# Antibody replacements against an acetyltransferase domain containing protein

Target: MKIIDASLVEIIDRCRELIDSAMSEAGLPNRRAVPDRSIYRILSEGTDSFGLIVEDQGKPIGFASVFVFTHQHSGETFAQNDAIYLAPEYRNTSIGGRLAVLAERKAIEAGAKFFLWDVPEDSPLAKALKKRVQGRKHLLFFKEL

Starting antibody Fv, numbered sequentially along each chain: VH: QVQLVQSGAEVKKPGSSVKVSCKASGGTSDVTIFSWVRQAPGQGLEWMGWIMLRNGKTNYAQKFQGRVIITADESSNTAYMELNSLKSEDTAVYYCAKYSINLYLYGGRIVIVEEYIWGQGTMVTVSS VL: DIVLTQTPLSLPVSLGDQASISCRSSQSLQDSYGINYLHWYLQKPGQSPKLLIYKVSNRASGVPDRFSGSGSGTDFTLKISRVEAEDLGVYFCSQDIDYLYETFGAGTKLELK

No binder here has been made or tested; all structures and outcomes are predictions.

## VL Ser32→Asp

VL Ser32, in CDR-L1, hydrogen-bonds through its backbone to target Arg16. Is the Asp variant a poorer binder than the starting design?

Result: No, it is predicted to bind far better and becomes the template, the design on which later candidates build. The backbone bond remains, and VH Leu103 gains contact with target Leu43. A negative charge may suit the nearby arginine, although no salt bridge appears.

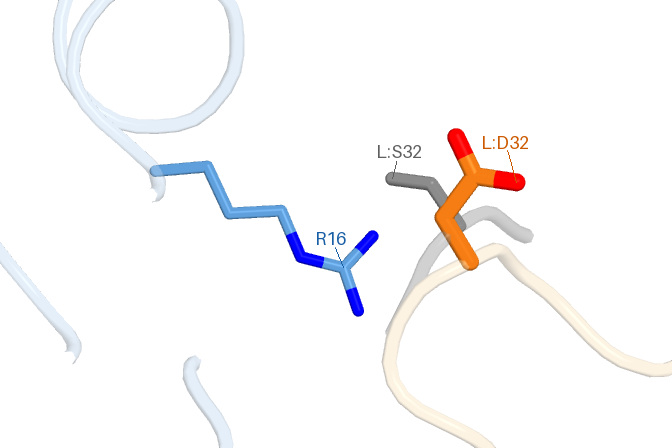
VL Ser32→Asp beside target Arg16, with the old side chain gray, the new one orange and the target blue. Each close-up shows one of several predicted models, with close polar atoms joined by dashes; some don't hold up in repeat predictions, and the text doesn't count them.

## VH Ile110→Val

VH Ile110, in CDR-H3, rests against target Phe67, Phe69 and Gln80, and its backbone hydrogen-bonds to Gln80. Does shortening it to Val damage the interface?

Result: Yes, predicted binding suffers greatly, and the template stands. Val keeps the same partners, so local contacts do not explain the drop. Elsewhere, VH Val31, Met52 and Arg54 lose touch with target Gly46.

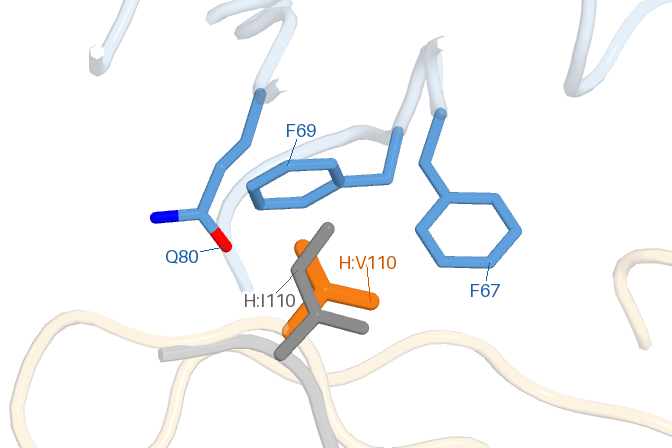
VH Ile110→Val with target Phe67, Phe69 and Gln80.

## VH Ile110→Thr

Is polar Thr a favourable replacement for that same Ile, beside target Phe67, Phe69 and Gln80?

Result: No, it is predicted to be strongly unfavourable, and Ile stays. Thr adds a hydrogen bond to Gln80, but the target Gly46 contacts vanish again. Since nonpolar Val also fares badly, polarity alone is unlikely to be the cause.

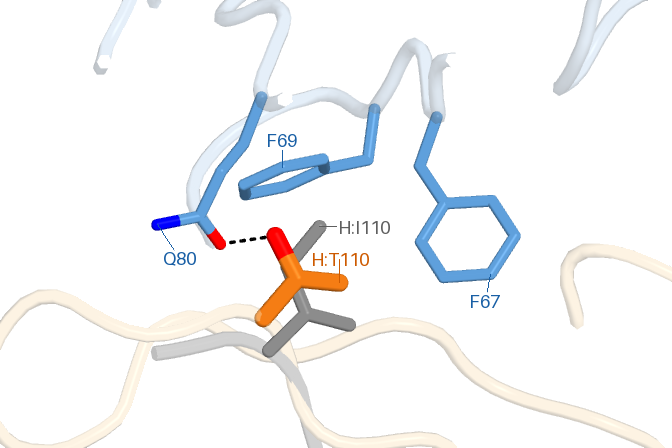
VH Ile110→Thr with target Phe67, Phe69 and Gln80.

## VH Asp30→Asn

VH Asp30, in CDR-H1, only grazes target Gly46, Thr47, Phe69 and Thr70. Does neutral Asn improve binding?

Result: No, the prediction is a regression, so Asp stays. Asn is similarly peripheral, while hydrogen bonds from VH Arg54 to target Gly46 and from VL Tyr37 to target Asp36 disappear. The effect may be indirect.

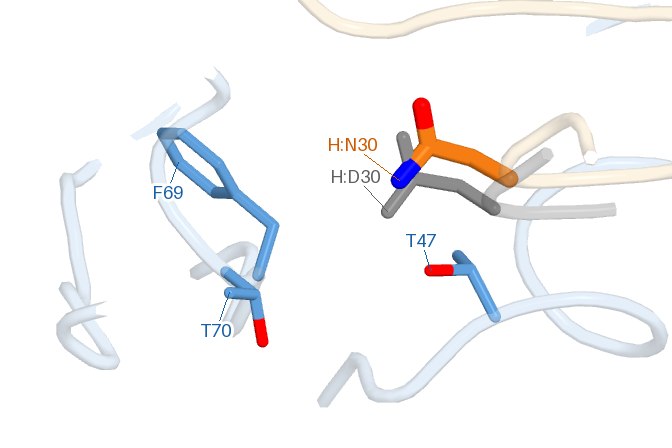
VH Asp30→Asn near target Thr47, Phe69 and Thr70.

## VH Leu103→Asp

VH Leu103, in CDR-H3, nestles against target Leu43, Phe67 and Phe69. Is the Asp variant a poorer binder than the template?

Result: Yes, it is predicted to be poorer and is set aside. Of those partners, Asp keeps only Phe69, and nearby VH Leu105 loses contacts too. This oily patch probably offers little to repay stripping water from a carboxylate.

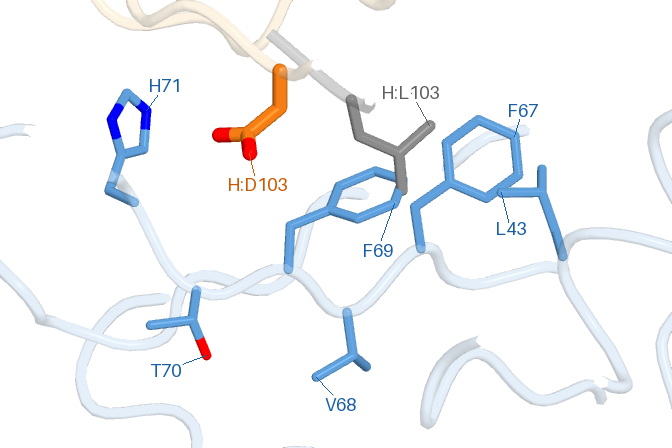
VH Leu103→Asp with target Leu43 and the Phe67 to His71 stretch.

## VL Tyr99→Ser

VL Tyr99, in CDR-L3, lies along target Arg41, Ile42 and Glu45, hydrogen-bonding to Glu45. Does Ser damage this interface?

Result: Yes, modelled binding suffers heavily, and Tyr stays. Ser touches only Arg41. It retains a hydroxyl, but apparently lacks the reach and broad surface needed to cover this helix.

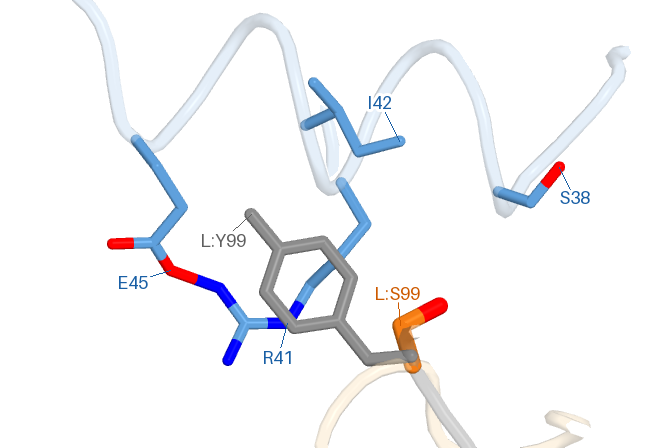
VL Tyr99→Ser with target Ser38, Arg41, Ile42 and Glu45.

## VL Asp32→Trp

The template's VL Asp32 holds the backbone hydrogen bond to target Arg16. Is a large aromatic ring favourable here?

Result: No, Trp is predicted to be highly unfavourable, so Asp remains. The ring leans on Arg16, but the backbone bond is gone. That contact seems a poor exchange for the bond and the complementary charge.

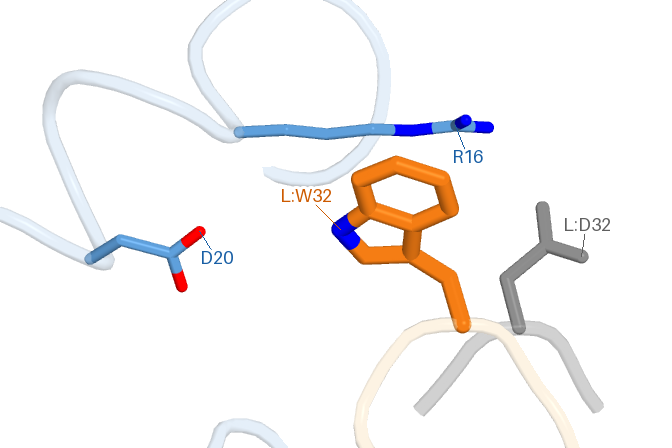
VL Asp32→Trp near target Arg16 and Asp20.

## VH Arg109→Lys + VL Asp31→Asn + VL Tyr99→Asn

VH Arg109 forms a salt bridge with target Asp118 and touches Leu140. VL Asp31 brushes target Arg37, and VL Tyr99 spans target Arg41, Ile42 and Glu45. Does this combination improve binding?

Result: No, it is a predicted regression and is dropped. Lys preserves the salt bridge, VL Asn31 has no lasting contact, and VL Asn99 reaches only Arg41. That last loss echoes the Ser candidate, but no single replacement can be assigned the blame.

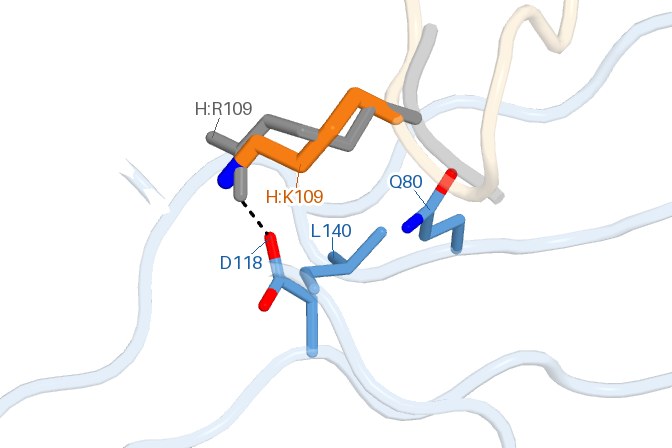
VH Arg109→Lys with target Gln80, Asp118 and Leu140.

## VH Tyr104→Glu

VH Tyr104, in CDR-H3, rests on target Gln72. Is the Glu variant a poorer binder?

Result: No, it is predicted to bind better and becomes the template. Glu still touches Gln72, so the ring appears dispensable beside this polar loop residue. No new bond at this position explains the gain.

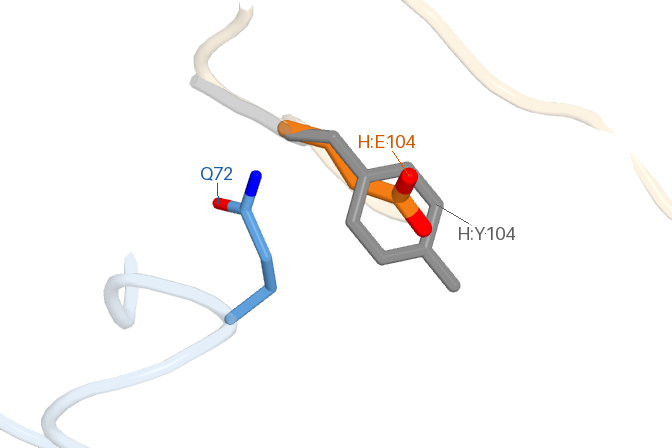
VH Tyr104→Glu beside target Gln72.

## VL Tyr37→Asn

VL Tyr37, in CDR-L1, hydrogen-bonds to target Asp36 and contacts Ser38. Does Asn damage the interface?

Result: No, binding is predicted to hold about level, and the template keeps Tyr. Asn loses the bond and merely skims Ser38. New contacts, from VH Ile112 to target Phe67 and VH Glu114 to target Ile39, may compensate.

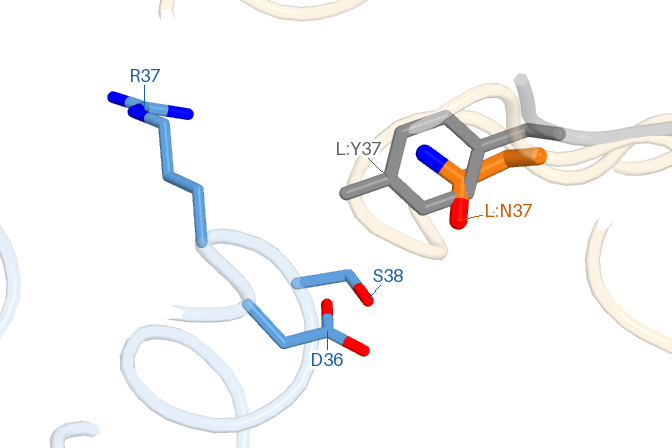
VL Tyr37→Asn with target Asp36, Arg37 and Ser38.

## VH Thr32→Asp + VH Ile101→Val + VH Ile110→Val

VH Thr32 has no lasting target contact. VH Ile101 touches target Ile42 and Leu43, while VH Ile110 meets target Phe67, Phe69 and Gln80. Are these replacements favourable together?

Result: Yes, they are predicted to be favourable, and all three enter the template. VH Asp32 makes no stable contact, VH Val101 has only a light touch, and VH Val110 keeps its partners. The contacts do not explain the gain. Val110 fared badly alone in an earlier template, so its effect seems to depend on its surroundings.

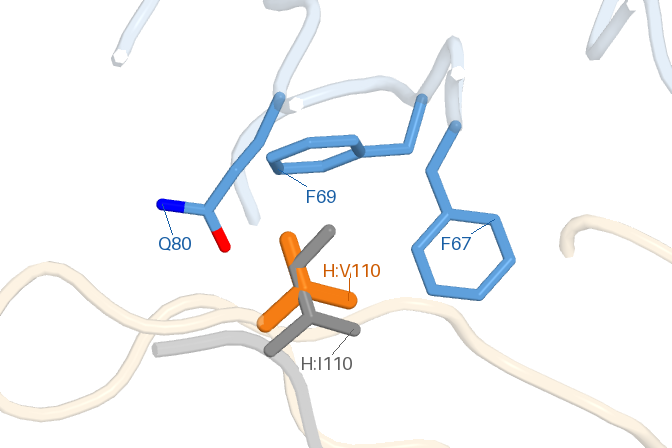
VH Ile110→Val, one replacement in this candidate, with target Phe67, Phe69 and Gln80.

## VH Leu105→Thr

VH Leu105, in CDR-H3, sits among target Phe69, His71, Phe78 and Leu116, with its backbone hydrogen-bonded to Gln72. Does Thr improve binding?

Result: No, a large regression is predicted, and Leu stays. Only the Phe69 contact survives, and neighbouring VH Glu104 loses target Gln72. Thr is probably too short and polar to fill this largely hydrophobic pocket.

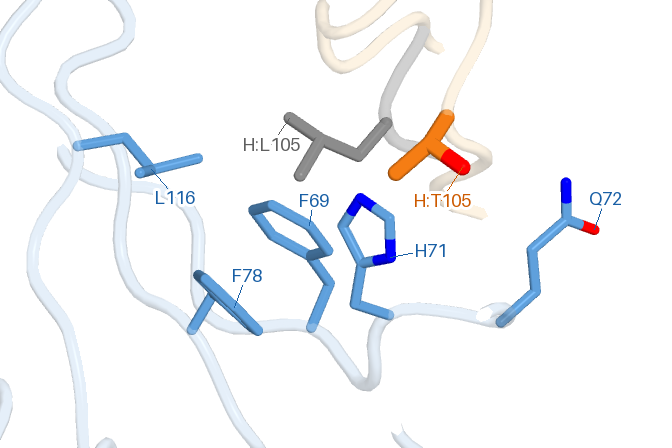
VH Leu105→Thr with target Phe69, His71, Gln72, Phe78 and Leu116.

## VH Val110→Phe

VH Val110 now lies against target Phe67, Phe69 and Gln80. Is the Phe variant a poorer binder?

Result: Yes, it is predicted to be far poorer, so Val remains. Phe trades Phe67 for Phe78, and VH Leu103 loses target Leu43. The ring may displace the loop, suggesting that shape matters even beside aromatic partners.

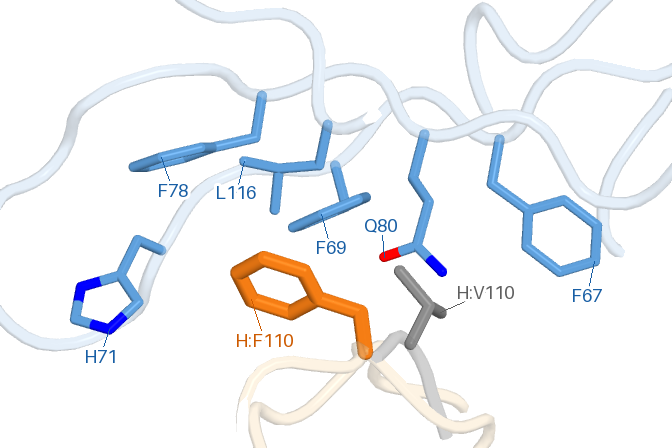
VH Val110→Phe with target Phe67, Phe69, His71, Phe78, Gln80 and Leu116.

## VL Ile35→Val

VL Ile35, in CDR-L1, touches target Val34 and Asp36. Does trimming it to Val damage the interface?

Result: No, predicted binding holds about steady, and the template is unchanged. Val only brushes Val34 and Pro35, which suggests that close packing against this loop contributes little.

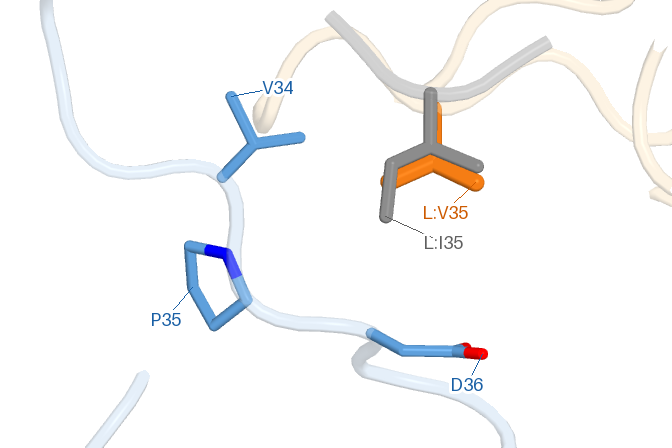
VL Ile35→Val with target Val34, Pro35 and Asp36.

## VH Asn102→Thr + VH Glu115→Ser + VL Ile35→Tyr

VH Asn102 and Glu115, in CDR-H3, have no lasting target contacts, while VL Ile35 meets target Val34 and Asp36. Is this set favourable?

Result: It is predicted to be roughly neutral and is not carried forward. Neither new VH residue engages the target. Tyr covers Val34, Pro35 and Asp36 and hydrogen-bonds to the Val34 backbone. This fits a tolerant position, although the accompanying replacements could mask an effect.

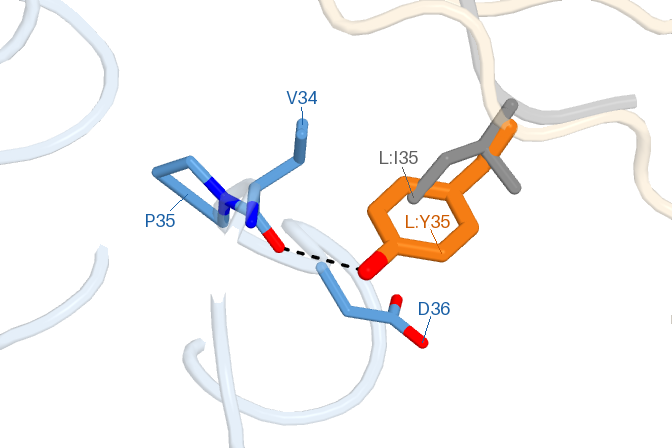
VL Ile35→Tyr with target Val34, Pro35 and Asp36.

## VH Leu103→Tyr

VH Leu103 still contacts target Leu43, Phe67 and Phe69. Does the larger Tyr improve binding?

Result: No, the prediction is a regression, and Leu stays. Tyr keeps those partners, reaches target Thr47 and hydrogen-bonds to Ser49, but VH Glu104 loses target Gln72. Taken with Asp, this suggests that the patch prefers a medium-sized, nonpolar side chain.

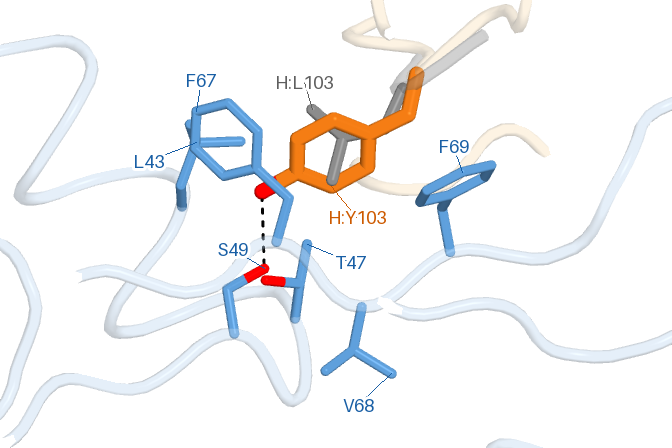
VH Leu103→Tyr with target Leu43, Thr47, Ser49, Phe67, Val68 and Phe69.

## What this target wants from a binder

The best design carries VL Ser32→Asp + VH Tyr104→Glu + VH Thr32→Asp + VH Ile101→Val + VH Ile110→Val. It is predicted to bind far better than the start, with a confidently modelled interface.

Final sequence: VH: QVQLVQSGAEVKKPGSSVKVSCKASGGTSDVDIFSWVRQAPGQGLEWMGWIMLRNGKTNYAQKFQGRVIITADESSNTAYMELNSLKSEDTAVYYCAKYSVNLELYGGRVVIVEEYIWGQGTMVTVSS VL: DIVLTQTPLSLPVSLGDQASISCRSSQSLQDDYGINYLHWYLQKPGQSPKLLIYKVSNRASGVPDRFSGSGSGTDFTLKISRVEAEDLGVYFCSQDIDYLYETFGAGTKLELK

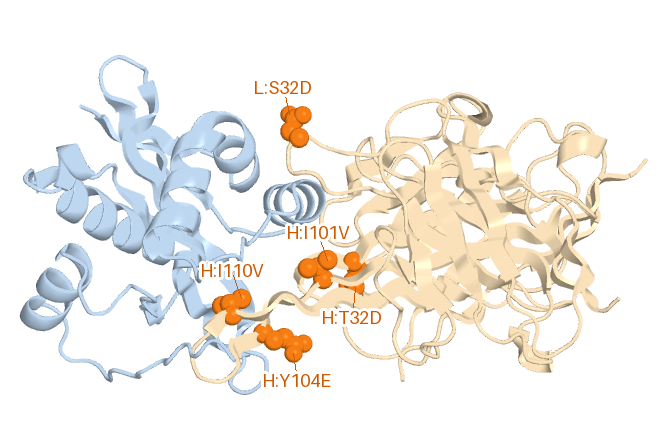
The final complex, with the target pale blue, the binder pale orange and side chains that differ from the start as orange spheres.

The predictions favour a closely fitted hydrophobic CDR-H3 on the target's strands around Phe67, Phe69 and Phe78. That means Leu at VH 103 and 105, and a compact aliphatic residue at VH 110, where the choice between Ile and Val depends on context. On the target's Arg41 to Glu45 helix, they favour the long aromatic reach of VL Tyr99.

At the polar margins, they favour acidic residues: VL Asp32 by target Arg16, VH Glu104 by target Gln72, and Asp over Asn at VH 30. Salt bridges from VH Arg109 to target Asp118 and VL Lys55 to target Asp36 persist, though their individual worth is untested. VL 35 and 37 appear more forgiving.

The predictions disfavour short polar replacements at VH 103, 105 and 110 or VL 99, and bulky rings at VH 103, VH 110 or VL 32. An extra hydrogen bond or contact is no guarantee of stronger predicted binding, so each replacement is best judged across the whole interface.